Editing a nanobody against a recombinase family protein

The target was a recombinase family protein from Pseudomonadota, possibly a single domain of it: MAKIIGYARVSTNDQNLDLQIDALKKDGCTKRNIFLDKVSGTKKDRPGLEACLAILEPGDTLLVSRRFH

The starting nanobody, numbered sequentially along the chain, was: QVQLVESGGGPVEAGGSLRLSCAASGRTFSIEAMAWFRQAPGKEREFLSVLGWETGDTSIADSVKGRFTMSRDPAKITVYLQMNGLKPEDTAVYYCAALRAPPDRKLSSLVIIADWGQGTQVTVSS

Predicted structure:
């Protein structure tokens, strides 16, 4: 079954986190298919992006809140 | 759409190396990232690596970190997967994917569509 997978990078201020999650849900993501990474001054890795790509299959749609990478 | 052609697969002995290539053509201006996956017989598709097109930054799955590296040639719109220290467990069909952002934006989120190559077979003998 084709999935709608959501990905967001959240800012250190988190003011827009709920808005980003709500936007992904409105666009068709279920909560279990939403993946998050934190934007911090000391972290460069993206375990959330890797996790979301790990379940990506042909026919799936990936929704990215505001920006990709 | 983007058309992807993988190449460089084939038979190789355990401990050996291969370099896979994936050349993109078509509507390549919309590419945001390119990625490598593999699928062994009877198993689910496995993510290996992703490269962000604008920055060239890469991320690689822990299962192959230290053995596989991803790179690109932006002039040829081509990505590579360098595979070292190959094991029989690496036997699989290797797929390239292009992650694209088409221009139609009715949604509040950026829609990413993946185009997939046909795959190239890698067979590692013991």
């Amino acid at each position: 079954m084709a999935k709608i997978i959501g990905y967001a990078r959240v800012s250190t201020n988190d003011q827009n986190l709920d808005l980003q999650i709500d936007a992904l849900k409105k666009d068709g993501c279920t909560k279990r298919n939403i993946f998050l990474d934190k934007v911090s001054g000391t972290k460069k890795d993206r375990p959330g992006l890797e996790a979301c790509l790990a379940i990506l299959e042909p026919g799936d749609t990936l929704l990215v809140s505001r920006r990709f990478h | 759409q983007v058309q992807l052609v993988e190449s460089g697969g084939g038979p190789v002995e355990a401990g050996g190396s291969l370099r896979l290539s994936c050349a993109a053509s078509g509507r390549t201006f919309s590419i945001e990232a390119m990625a490598w996956f593999r699928q062994a017989p009877g198993k689910e598709r496995e993510f290996l690596s992703v490269l962000g097109w604008e920055t060239g930054d890469t991320s690689i799955a822990d299962s192959v970190k230290g053995r596989f590296t991803m790179s690109r040639d932006p002039a040829k719109i081509t990505v590579y997967l360098q595979m070292n220290g190959l094991k029989p467990e690496d036997t699989a069909v290797y797929y390239c994917a292009a992650l694209r952002a088409p221009p139609d934006r009715k949604l509040s989120s950026l829609v990413i569509i993946a185009d997939w190559g046909q795959g190239t077979q890698v067979t590692v003998s013991s």

All structures and outcomes described here were predicted by computation, and none was measured in an experiment.

Mutant 1. R105P and I112L changed the binder's CDR3 loop. R105 had no stable contact, while I112 lay against target L62 and shared a backbone hydrogen bond with it. Predicted affinity was lower, so the starting design remained the template, the design on which edits were made. P105 found no steady partner, and L112 kept the L62 contacts while adding target V64 and F68. Proline may have constrained the loop, or leucine may have suited the extended backbone less than β-branched isoleucine did.

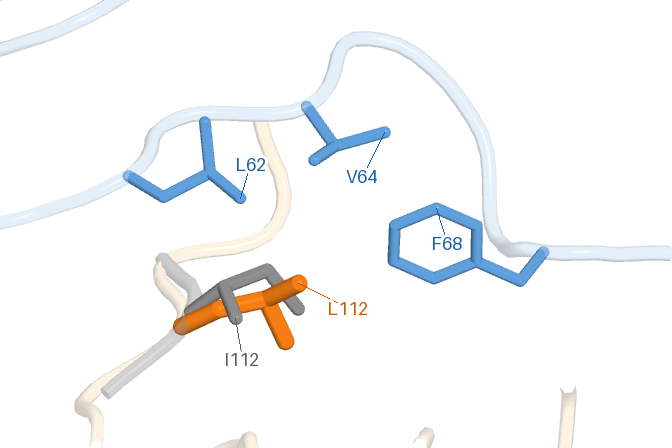
Binder edit I112L with target L62, V64 and F68, showing the old side chain in gray, the new one in orange and target residues in blue. Each close-up shows one of several predicted models, with close polar atoms joined by dashes; some don't hold up in repeat predictions, and the text doesn't count them.

Mutant 2. E32I put a hydrophobic residue in place of a CDR1 glutamate that rested on target F68. Predicted affinity was essentially unchanged, and the edit was not kept. I32 made no lasting contact and binder A33 left F68, while binder I112 reached target V64. The glutamate's packing probably contributed little in this template.

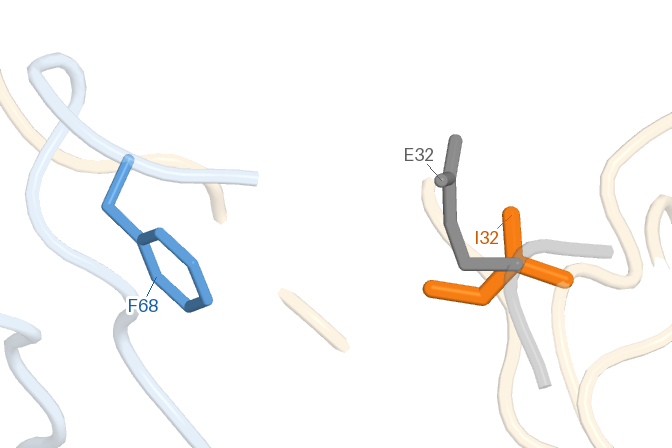
Binder edit E32I beside target F68.

Mutant 3. L110P and I112L altered CDR3 residues that packed against target V64 and L62, respectively, and hydrogen-bonded to their backbones. The result was a poorer predicted binder and was discarded. Both bonds survived, P110 added target R67, and L112 added target V64 and F68. These contacts did not explain the loss, although I112L, shared with mutant 1, was a plausible cause.

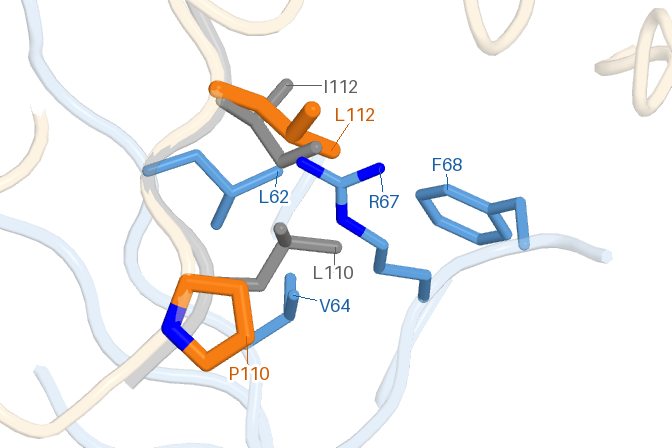
Binder edits L110P and I112L with target L62, V64, R67 and F68.

Mutant 4. S109V removed the hydroxyl from a CDR3 serine that hydrogen-bonded to target D27 through both side chain and backbone. With predicted affinity about level, the template stood. V109 lay against target L63 instead, and binder S108 lost a hydrogen bond to D27 but gained a backbone bond with target R66. The new interactions may have offset the lost ones.

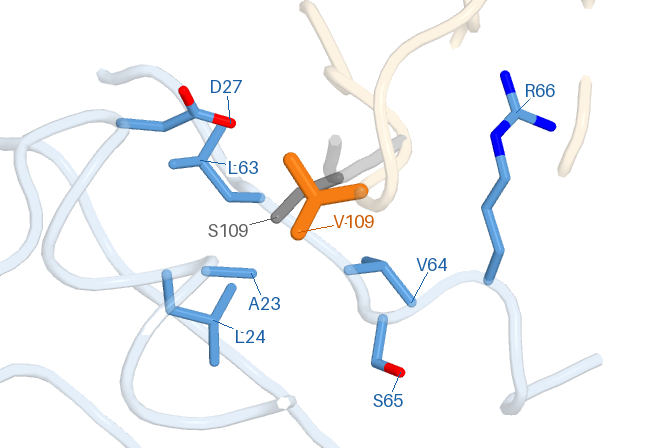
Binder edit S109V among target residues including D27, L63 and R66.

Mutant 5. S109G and L110I replaced the serine bonded to target D27 and the leucine paired with target V64. Predicted binding was much the same, and neither edit was carried forward. G109 only grazed D27 and V64, whereas I110 kept the backbone bond and extended its packing to target R66 and R67. Either the serine was dispensable here or the isoleucine compensated for it.

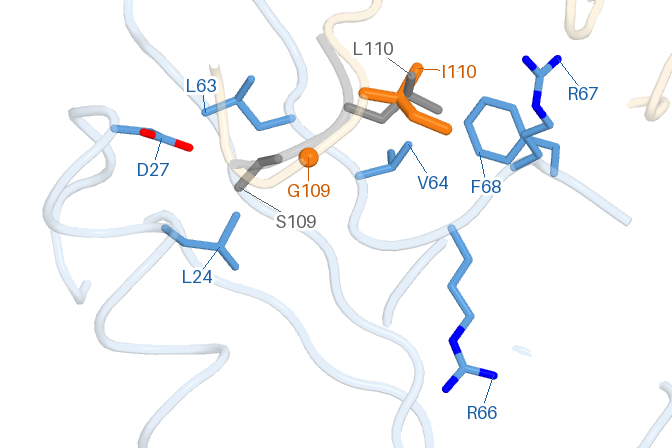
Binder edits S109G and L110I near target D27, V64, R66 and R67.

Mutant 6. L107R introduced a positive charge where a CDR3 leucine touched target D27. This made no clear difference to predicted affinity, and the template kept its leucine. R107 still lay against D27 and hydrogen-bonded to its backbone, but formed no salt bridge. The cost of ordering a long, well-solvated side chain may have cancelled the value of that bond.

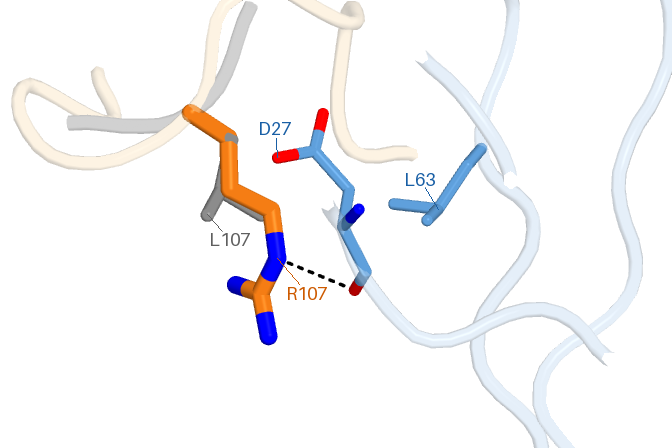
Binder edit L107R with target D27 and L63.

Mutant 7. V111Y and I112L changed neighbouring CDR3 residues that sat against target L63 and L62, respectively. The pair gave lower predicted affinity and was dropped. Y111 added target T61 and L112 added target V64, while binder E32 lost target F68. Every mutant containing I112L had now fared worse, suggesting a preference for isoleucine beside this target strand, though the edit had never been made alone.

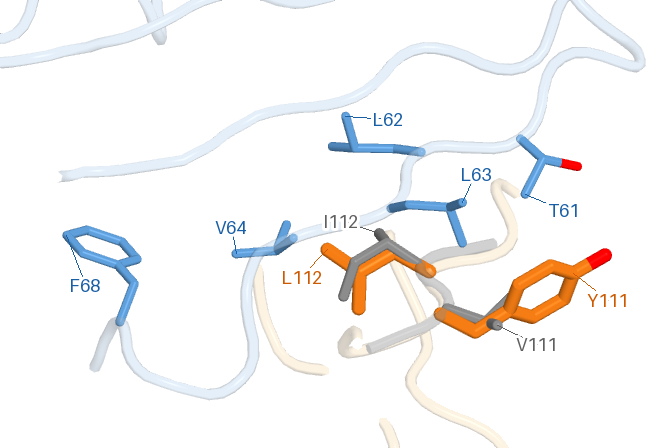
Binder edits V111Y and I112L with target T61, L62, L63, V64 and F68.

Mutant 8. S109L placed a larger hydrophobic side chain at the serine that bonded to target D27. It was a comparable predicted binder, so the template did not change. L109 contacted target L24, D27 and S65 but gave up the serine's hydrogen bonds, and binder L107 and S108 also lost contacts with D27. As with valine, packing seemed to substitute for polar bonding without a net benefit.

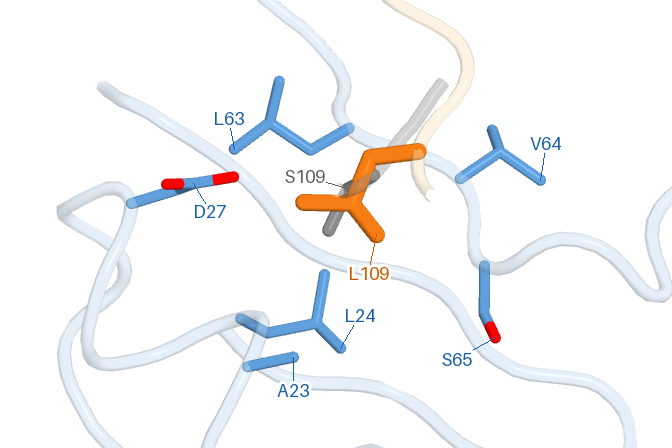
Binder edit S109L near target L24, D27 and S65.

Mutant 9. G52I added a side chain in CDR2, where glycine had made no stable contact with the target. Predicted affinity was much higher, and this mutant became the template. I52 settled against target R46 and F68. Elsewhere, binder E32, F37 and V50 gained contacts with target R67, L53 and L49, respectively, while binder W116 lost target E57. Isoleucine probably filled an empty space, burying nonpolar surface against the phenyl ring and the arginine's aliphatic stem and helping the surrounding interface to close.

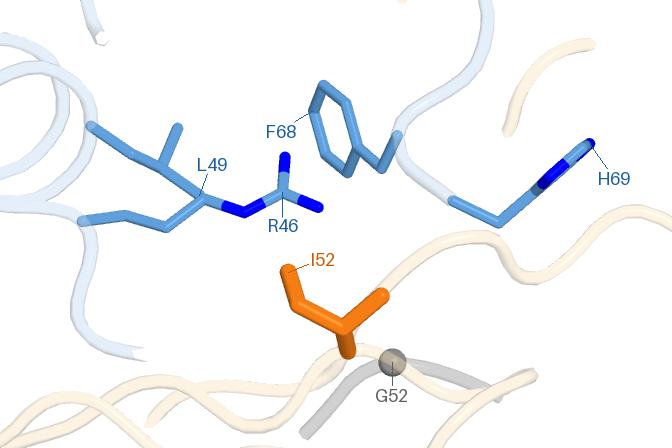
Binder edit G52I with target R46, L49, F68 and H69.

Mutant 10. L107Y substituted an aromatic ring for the CDR3 leucine resting on target D27. Compared with the new template, it was a poorer predicted binder and was set aside. Y107 still touched D27, but binder E32 and L110 lost packing against target R67 and R66, respectively. New contacts with target F68 and H69 apparently did not compensate. The rigid ring may have shifted how the loop sat.

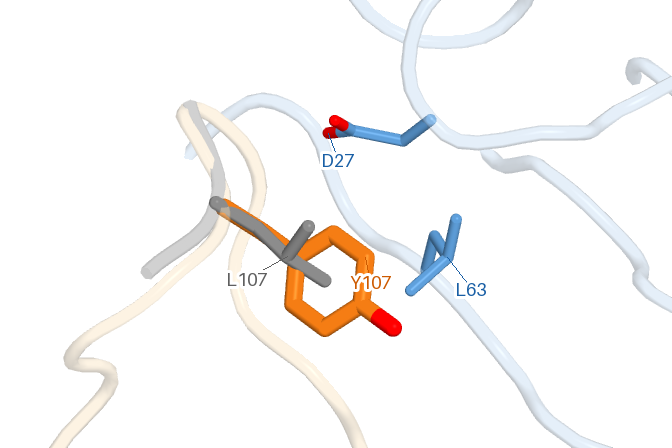
Binder edit L107Y beside target D27 and L63.

Mutant 11. E32T and I112M edited CDR1 and CDR3 together. In this template, E32 formed a salt bridge with target R67 and touched target F68, while I112 contacted target L62, V64 and F68. Predicted affinity came out lower, and both edits were rejected. T32 retained only F68, whereas M112 kept all of isoleucine's partners. The missing charge pair or methionine's greater flexibility could each have been responsible.

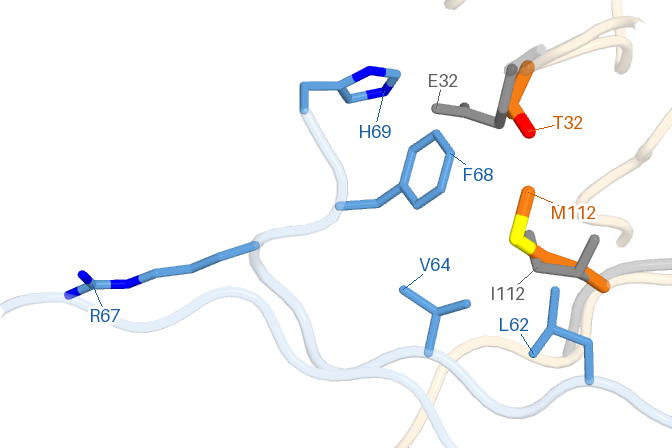
Binder edits E32T and I112M near target L62, V64, R67 and F68.

Mutant 12. S59R lengthened a CDR2 residue that hydrogen-bonded to target E50 and the backbone of target R46. The mutant had lower predicted affinity, so serine stayed. R59 formed salt bridges with target D45 and E50, but binder D57 lost its bridge to target K44, binder I60 its backbone bond to E50, and binder V50 its contact with target L49. Although the charge suited these acidic neighbours, arginine's bulk probably disrupted a close-fitting network.

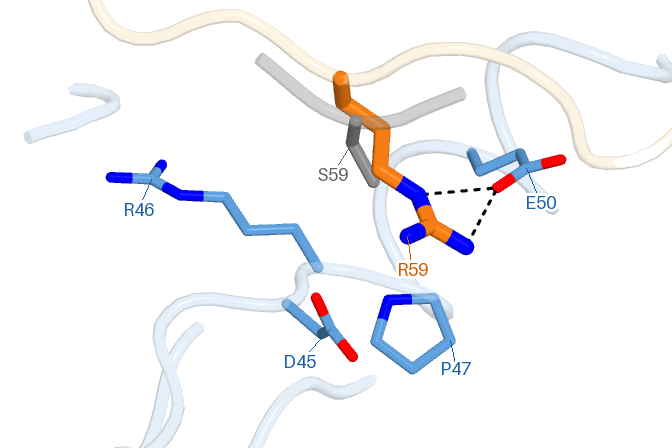
Binder edit S59R with target D45, R46, P47 and E50.

Mutant 13. L107R and L110F replaced two CDR3 leucines, the first touching target D27 and the second target V64, R66 and R67. Predicted affinity held about steady, and the template was retained. R107 only brushed D27, while F110 preserved the backbone bond to V64 and added target S65. Position 110 seemed to tolerate different side chains, perhaps because its backbone did much of the work.

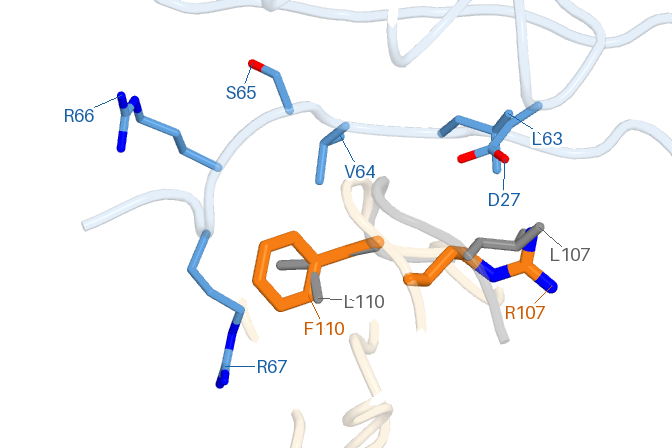
Binder edits L107R and L110F near target D27, V64, S65, R66 and R67.

Mutant 14. L99F enlarged a CDR3 leucine that lay against target L53. This produced a poorer predicted binder, which was not kept. F99 reached target L56 as well, but binder W116 lost target L56 and P58, and binder I60 lost its backbone bond to target E50. The ring likely made its new contact by crowding out the framework tryptophan.

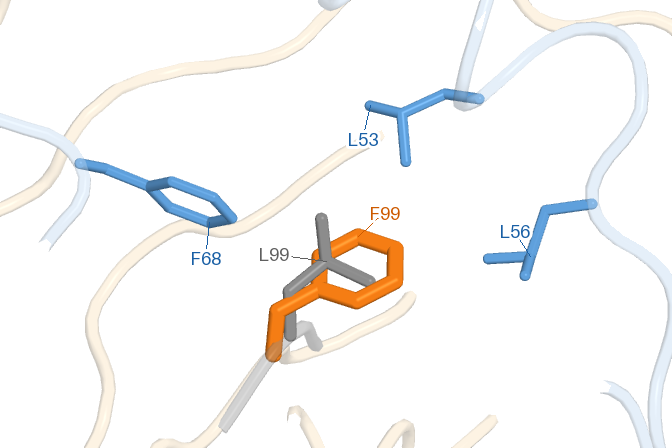
Binder edit L99F with target L53, L56 and F68.

Mutant 15. L107W put the largest aromatic side chain in place of the leucine on target D27. Predicted affinity was lower, leaving the template as it was. W107 had no stable contact and, as with tyrosine, binder E32 and L110 lost packing against target R67 and R66. Since flexible arginine had been tolerated, rigid bulk was a likelier problem than length.

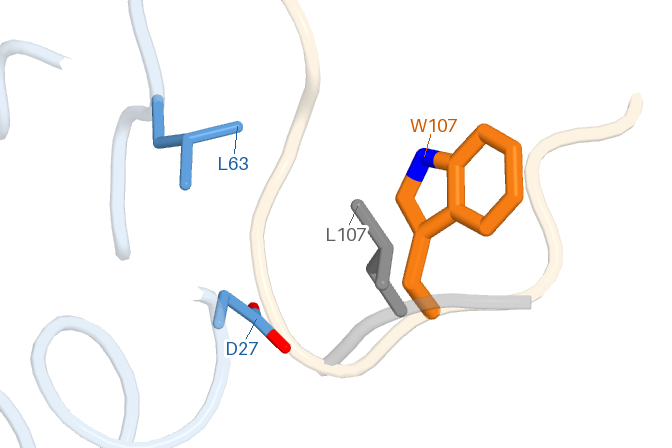
Binder edit L107W beside target D27 and L63.

Mutant 16. A33L and D57Y changed a CDR1 alanine touching target F68 and a CDR2 aspartate salt-bridged to target K44. Predicted affinity was higher, and both edits joined the template. L33 stayed on F68, while Y57 lay against target K44 and R46 and hydrogen-bonded to the K44 backbone. Binder E54 gained a hydrogen bond to target H69, which binder T55 now also touched. Tyrosine's packing along the long basic side chains may have outweighed the lost salt bridge, and leucine may have covered F68 more fully, but their contributions could not be separated.

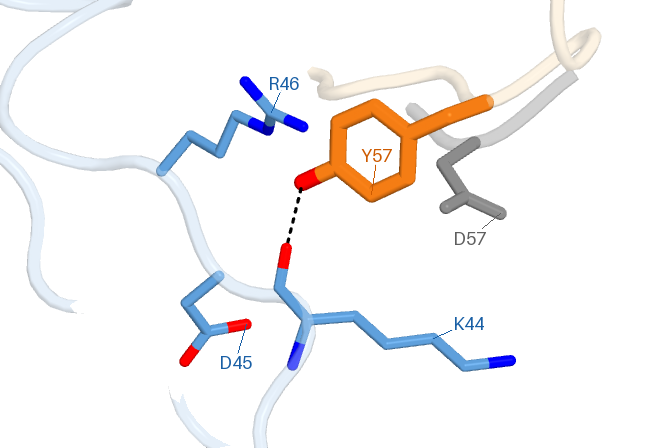
Binder edit D57Y with target K44, D45 and R46.

Mutant 17. S109V was made on the updated template, where the serine both hydrogen-bonded to target D27 and packed against it. The mutant was a poorer predicted binder, and serine was retained. V109 touched target A23, L24, D27 and L63 without those bonds, and binder E32 lost its hydrogen bond to the backbone of target F68. The same edit had been neutral in mutant 4, so the serine's value probably depended on how the rest of the binder was seated.

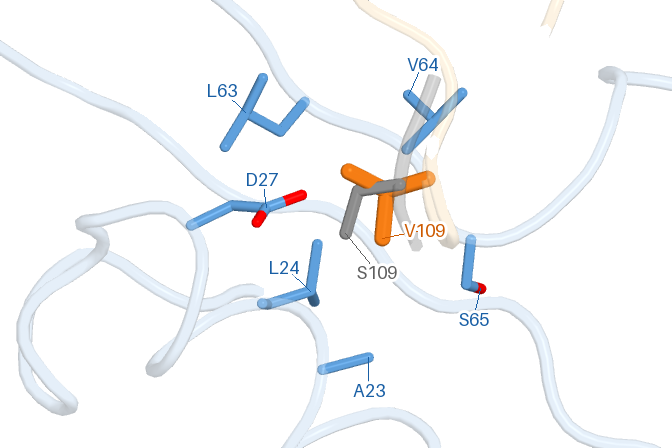
Binder edit S109V near target A23, L24, D27 and L63.

The best design was mutant 16, carrying A33L, G52I and D57Y. Its predicted affinity was much higher than that of the starting nanobody, although its interface was modelled with only moderate confidence.

Its sequence was: QVQLVESGGGPVEAGGSLRLSCAASGRTFSIELMAWFRQAPGKEREFLSVLIWETGYTSIADSVKGRFTMSRDPAKITVYLQMNGLKPEDTAVYYCAALRAPPDRKLSSLVIIADWGQGTQVTVSS

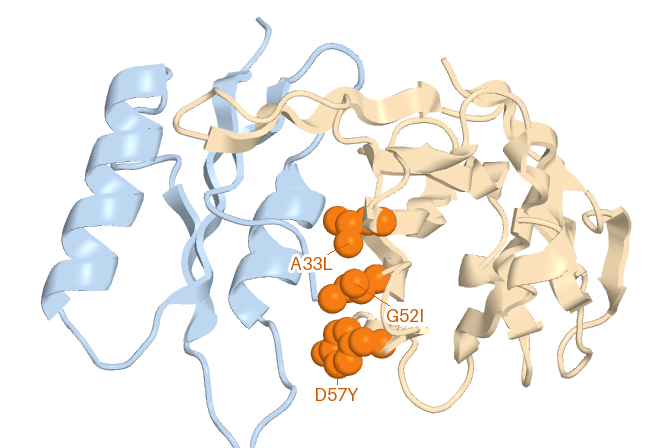
The whole final complex, with the target in pale blue, the binder in pale orange and side chains that differ from the start as orange spheres.

Against this target, the predictions favored filling the space around target K44, R46 and F68. The clearest gain came from hydrophobic isoleucine at binder position 52, and a further one from leucine at 33 together with tyrosine at 57. Around these, the favored binder kept an acidic E32 for target R67 and a small, polar S59 for target E50. Binder F37, F47 and V50 covered target L53, and binder W116 covered target L56 and P58. In CDR3, the predictions favored retaining the backbone pairing of L110 and I112 with target V64 and L62, probably with isoleucine specifically at 112, and, in the final setting, a serine at 109 to bond with target D27.

The predictions argued against aromatic rings at binder position 107, phenylalanine at 99 and arginine at 59. Extra contacts alone were a poor guide to predicted affinity, because a larger side chain often gained partners while other binder residues lost theirs.